The target is the Phage XkdN-like protein: MLPVIYKLDQDRTLKLGFRGIARLEKVFGANVDKWNLKELSFEQIAEILAEALRREIPDITADKVMDLVDDYSDINTAIKKTFECINETFGKNEETAVEKSQTTPPEVVN

The starting minibinder is: DEELEEIVEELAEMLIEEMVEDLAEEIEEEGEEVNEESLRHFARYAYASIMYYVENQSIDGELRRRLSRRIRRNRDEIIEELARRLRRRLSQ

All structures and binding changes here come from computation, not from laboratory measurement.

Problem: What happens to binding of the target when the binder carries D1S and S68A?

Solution: Predicted binding stays about level. Neither binder position, one at the chain's start and one in helix 3, holds a steady target contact before or after mutation. The starting design remains the incumbent, the best so far and the parent of the next mutant.

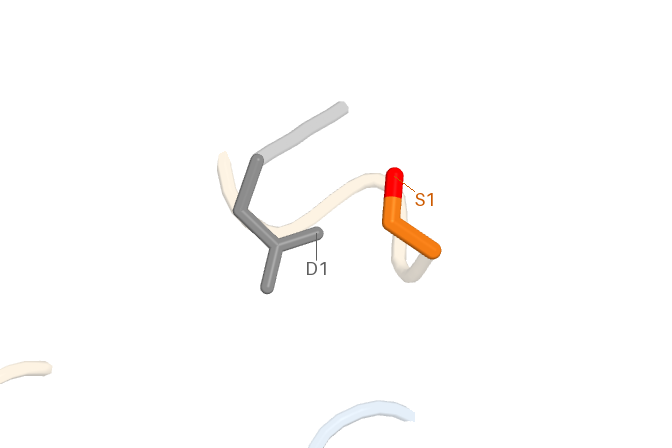
D1S, with the old binder laid onto the new pose, shows the old side chain in gray and the new in orange; target residues, otherwise blue, are too distant to appear. Only one of the repeated predictions is pictured each time, with dashes for its possible hydrogen bonds; the text follows the consensus of the predictions, so the two can differ.

Problem: Which direction does binding move with L23V and A48P?

Solution: Sharply downward, by prediction. In the incumbent, L23 rests on target F18, and A48 in helix 2 fits against target V32 and F90. The mutant cannot be placed reliably on the target. Proline plausibly disrupts helix 2, although the shorter V23 may contribute.

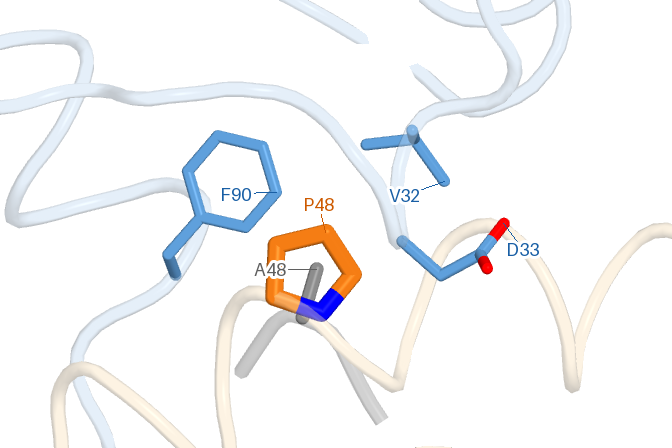
A48P, laid onto the earlier pose, beside target V32, D33 and F90.

Problem: What happens to affinity when M19K and E32Q are introduced?

Solution: Predicted affinity holds roughly steady, and the incumbent stays. Binder Q32 meets target F18 as the glutamate did, suggesting that this loop contact needs no charge. Binder K19 reaches target E94, where methionine had no steady partner, without evident benefit.

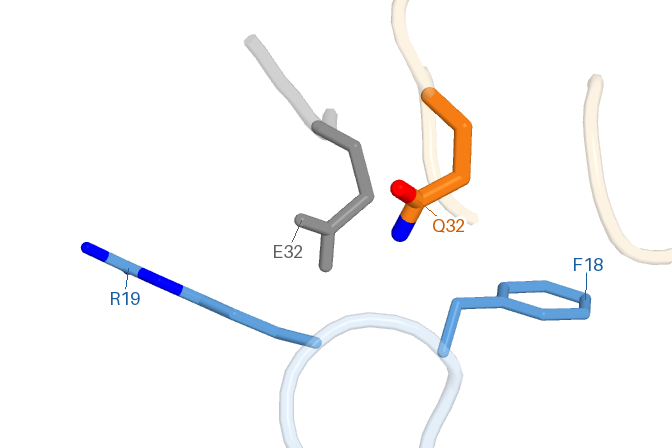
E32Q beside target F18 and R19.

Problem: How would H41E and I79V change the binder's engagement with the target?

Solution: They are predicted to weaken it greatly. The incumbent's H41 hydrogen-bonds to the backbone of target F18 and lies against target I21 and A22, while its I79 touches target D33. No trustworthy arrangement emerges for the mutant. A negative charge may be costly beside those nonpolar residues, but its effect cannot be separated from that of I79V.

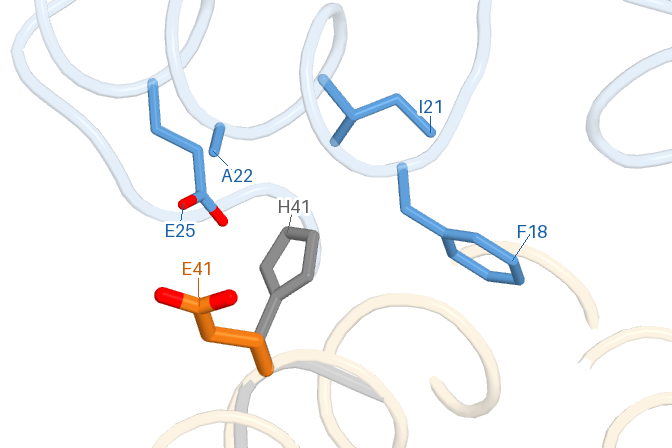
H41E, laid onto the earlier pose, with target F18, I21, A22 and E25.

Problem: Do E9R and Y53V render the binder less effective at binding the target?

Solution: No, it is predicted to be more effective. Binder Y53 only grazes target E94, whereas V53 settles against target G91. A compact side chain may fit this target loop better. Binder position 9 has no steady contact either way, though a contribution from its charge reversal cannot be excluded. Both mutations pass into the new incumbent.

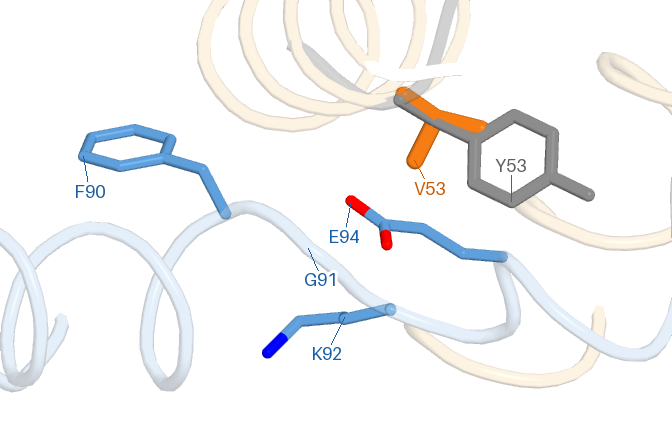
Y53V, with the old binder laid onto the new pose, near target F90, G91, K92 and E94.

Problem: What happens to binding when the binder carries E26Q and S49Q?

Solution: It is expected to stay about level, so neither mutation is kept. Binder Q26 still touches target F18 but gives up the salt bridge to target K92. Binder Q49 stays against target F90 and adds a hydrogen bond to the backbone of target T89. These changes may offset each other, or each may matter little.

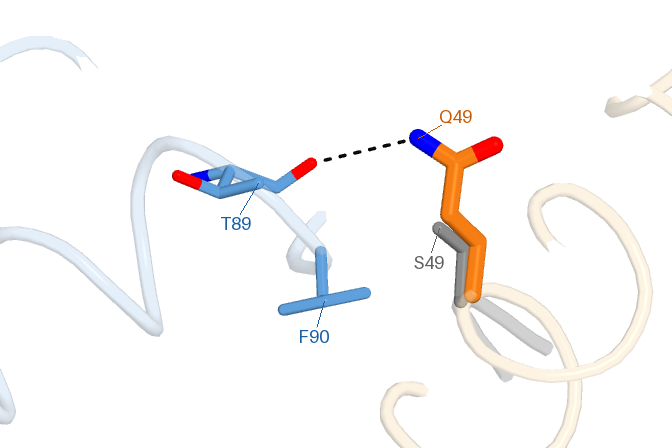
S49Q beside target T89 and F90.

Problem: Which direction does binding move with H41L and S58L?

Solution: Upward, by prediction. Binder L41 lies against target F18 and A22, giving up histidine's backbone hydrogen bond and its contact with target I21. Leucine may suit this nonpolar patch well enough to repay the loss. Binder position 58 has no steady contact before or after, making H41L the likelier cause, though it is not tested alone. This mutant becomes the incumbent.

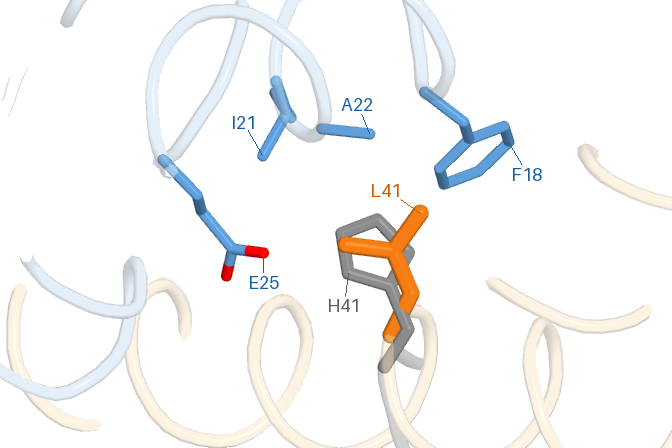
H41L among target F18, I21, A22 and E25.

Problem: What happens to affinity when Y45F and I59P are introduced?

Solution: Computed affinity holds about steady, leaving the incumbent in place. Without the hydroxyl, binder F45 loses the hydrogen bond to the backbone of target T89, but its ring still meets target F18, I21, T89 and F90, and now K92. The ring seems to matter more than the hydroxyl. Binder P59 touches target Q102, as isoleucine did.

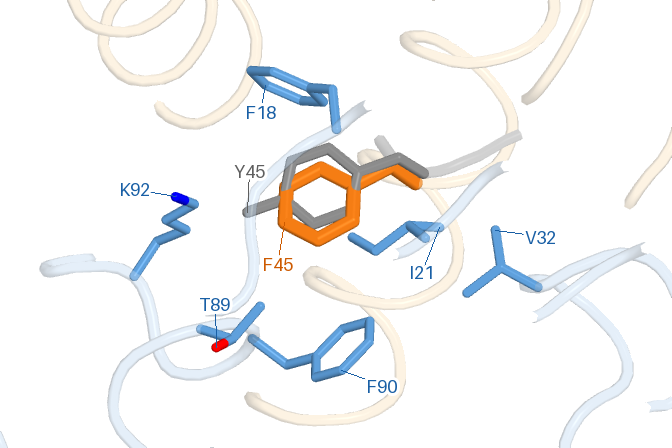
Y45F with target F18, I21, T89, F90 and K92.

Problem: How would L11M and Y45F change engagement with the target?

Solution: They leave modelled engagement essentially unchanged, and neither is adopted. Binder position 11 finds no lasting partner with either side chain. Binder F45 again keeps the ring contacts while losing the hydrogen bond. The same outcome with a different companion mutation supports the idea that the hydroxyl is dispensable.

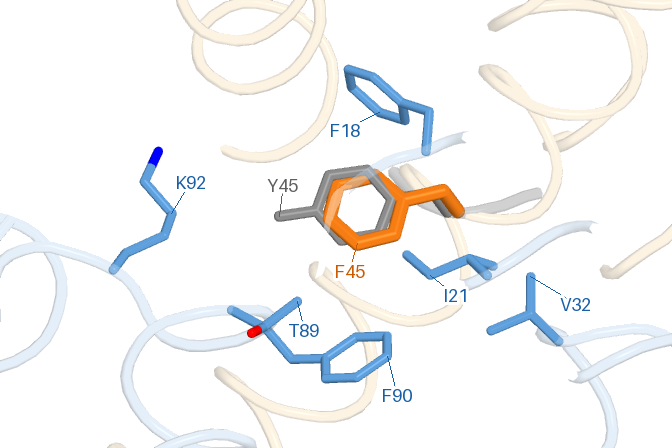
Y45F amid target F18, I21, V32, T89 and F90.

Problem: Do E26D and L58F render the binder less effective?

Solution: No; it is predicted to be about equally effective, and the incumbent stands. The shorter binder D26 no longer reaches target F18. Binder F58, unlike leucine, lies against target A97, K100 and S101. That stretch near the target's C-terminus may offer little reward, or the gain may just balance the loss.

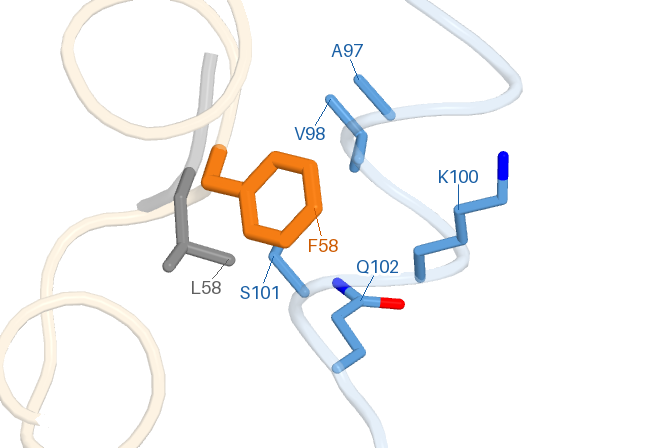
L58F beside target A97, V98, K100, S101 and Q102.

Problem: What happens to binding when the binder carries E26Q and Q57A?

Solution: Predicted binding stays roughly level, and neither mutation carries forward. Binder Q26 keeps its contact with target F18 and hydrogen-bonds to target K92. Binder A57 exchanges glutamine's glancing contacts with target N87, G91 and K92 for contact with E94. This part of the target appears to accept several arrangements about equally.

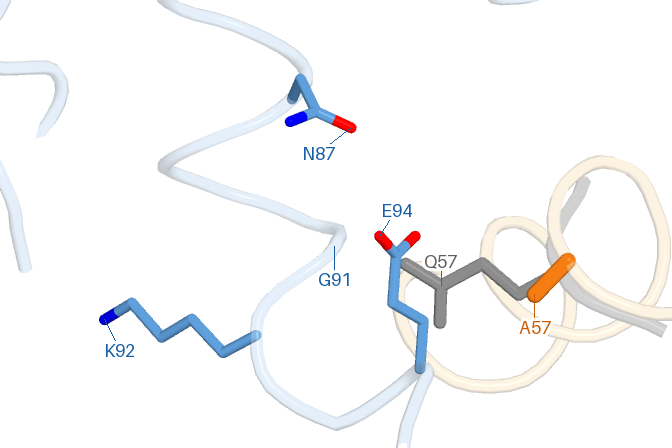
Q57A near target N87, G91, K92 and E94.

Problem: Which direction does binding move with E18L and Q57A?

Solution: Hardly anywhere; the prediction stays flat and the incumbent remains. Binder E18 only brushes target T96, whereas L18 meets target N93, T96 and A97. Binder A57 again touches target E94, while binder V53 loses target G91 and K92. Once more, new contacts along the target's tail bring no net gain.

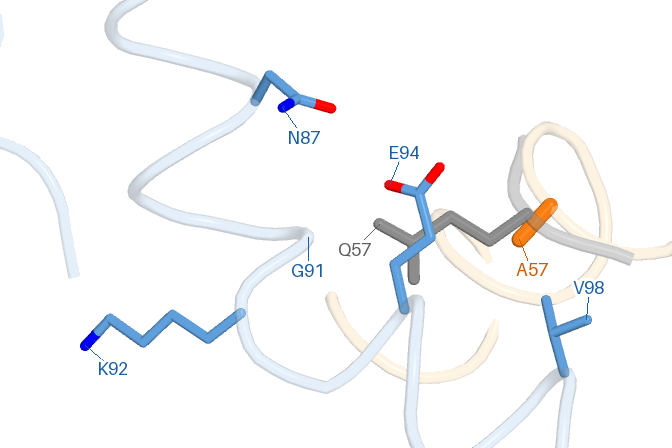
Q57A with target N87, G91, K92, E94 and V98.

Problem: What happens to affinity when R44K and L58I are introduced?

Solution: Predicted affinity falls steeply. Binder K44 still touches target N31 and D33 but lacks arginine's salt bridge to target E25, and binder R75 loses its hydrogen bond to the backbone of target D33. Binder position 58 remains without a steady partner, so R44K is the likelier cause. Lysine preserves the charge, but this site may need arginine's reach and broad guanidinium group.

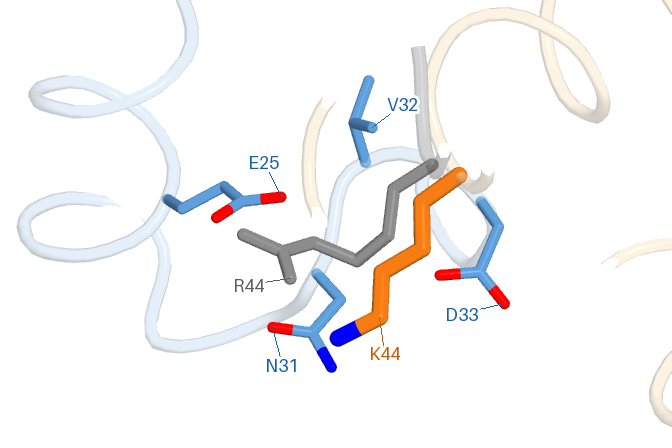
R44K beside target E25, N31, V32 and D33.

Problem: How would Y47R and R75W change engagement with the target?

Solution: They greatly weaken predicted engagement. Binder R47 keeps tyrosine's contact with target D33 and adds a salt bridge to it. Binder W75 touches and hydrogen-bonds to that aspartate, but the salt bridge and backbone hydrogen bond of R75 are gone, as is the contact from binder I79. Apparently, supplying the charge from another position does not replace the original geometry, though either mutation could be responsible.

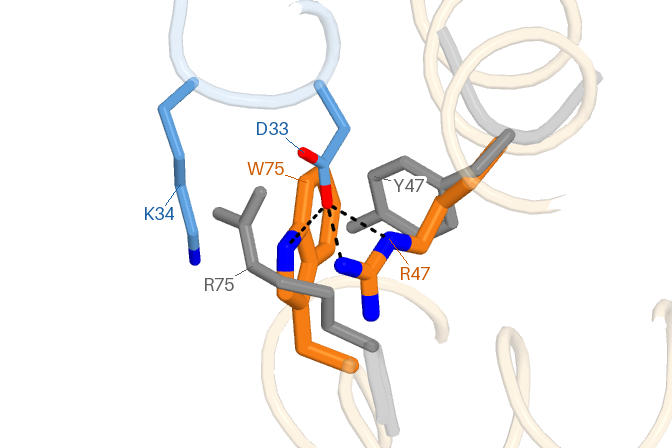
R75W and Y47R beside target D33 and K34.

Problem: Do E18L and Y45F render the binder less effective?

Solution: No; computed binding is about the same, and the incumbent is retained. Binder F45 again preserves the ring contacts without the bond to target T89. Binder L18 loses glutamate's faint touch on target T96 and this time finds no steady partner, suggesting that its earlier contacts with the tail are easily lost.

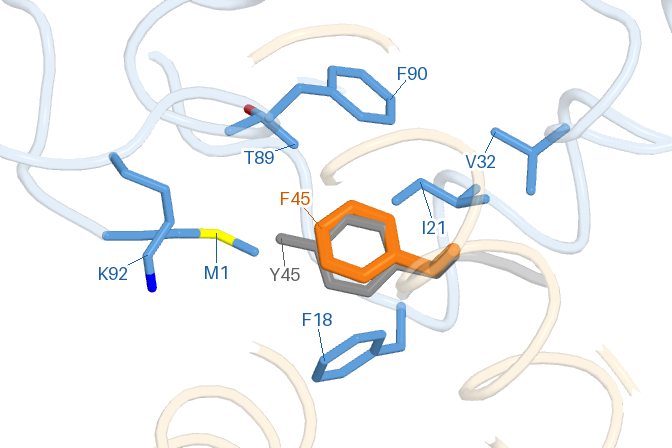
Y45F surrounded by target F18, I21, V32, T89 and F90.

Problem: What happens to binding when the binder carries F42L and Y52L?

Solution: Binding is predicted to deteriorate severely. The incumbent's Y52 spans target I86, N87, F90 and G91 and hydrogen-bonds to N87. Leucine keeps target I86 and F90 and gains L37, but loses N87 and G91. Binder L42 still touches target F18, although binder E26 no longer does. Losing tyrosine's reach and polar tip is a plausible cause, but so is removing the ring at binder position 42.

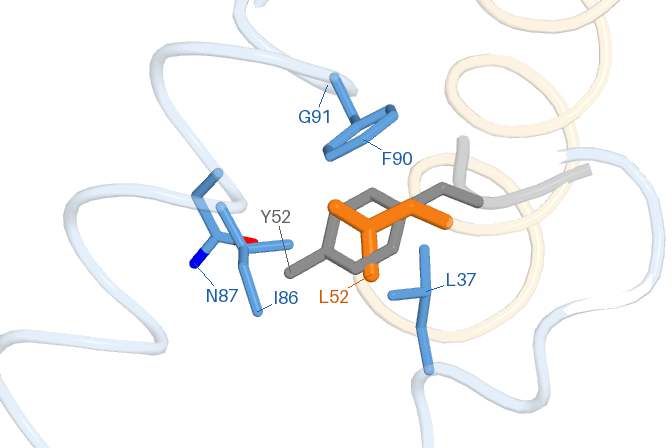
Y52L with target L37, I86, N87, F90 and G91.

Problem: Which direction does binding move with L41M and Y52W?

Solution: Downward, by prediction. Binder M41 keeps target F18 but loses A22. Binder W52 retains target I86, N87 and F90, including a hydrogen bond to N87, and, like leucine, trades target G91 for L37. Tyrosine may fit this site better than either a smaller or a larger residue, although both replacements come with a second mutation.

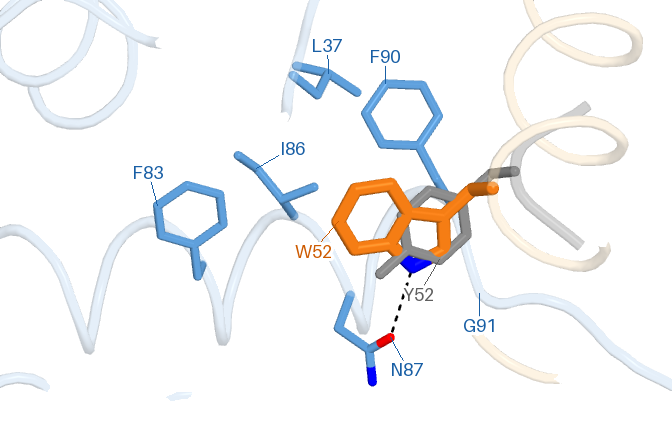
Y52W among target L37, F83, I86, N87, F90 and G91.

The best design overall carries E9R, H41L, Y53V and S58L. It has a confidently modelled interface and is predicted to bind far better than the start.

Its sequence is: DEELEEIVRELAEMLIEEMVEDLAEEIEEEGEEVNEESLRLFARYAYASIMYVVENQLIDGELRRRLSRRIRRNRDEIIEELARRLRRRLSQ

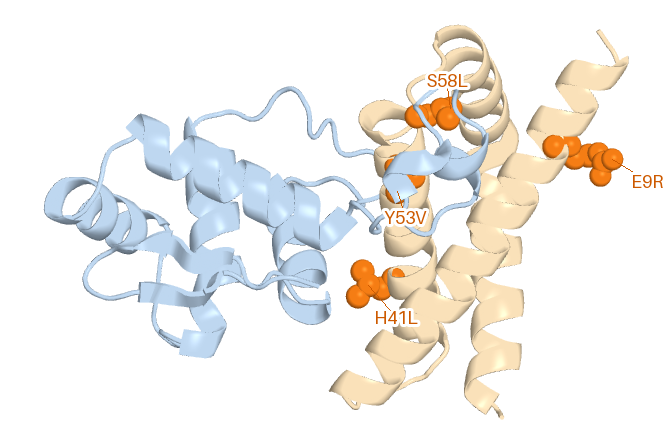
The final complex, with the target pale blue, the binder pale orange and the side chains that differ from the start as orange spheres.

For this target, the predictions favor an intact helix 2 in the binder, laid across the nonpolar surface around target F18 and F90. Binder L23, E26, I27, E32, L41 and F42 gather around target F18, and an aromatic ring at binder position 45, either tyrosine or phenylalanine, links that residue to target F90. A small alanine at binder position 48 and a tyrosine at 52, hydrogen-bonded to target N87, extend this face. Leucine at 41 and compact valine at 53 are also favored in the binder, though each arrives alongside another mutation.

On the polar side, the predictions favor arginine at binder positions 44 and 75, paired with target E25 and D33 respectively. Judging from paired mutations, the binder should avoid proline at 48, glutamate at 41, replacement of either arginine, and leucine or tryptophan at 52. Extra contacts with the target's C-terminal tail are tolerated but bring no clear predicted gain.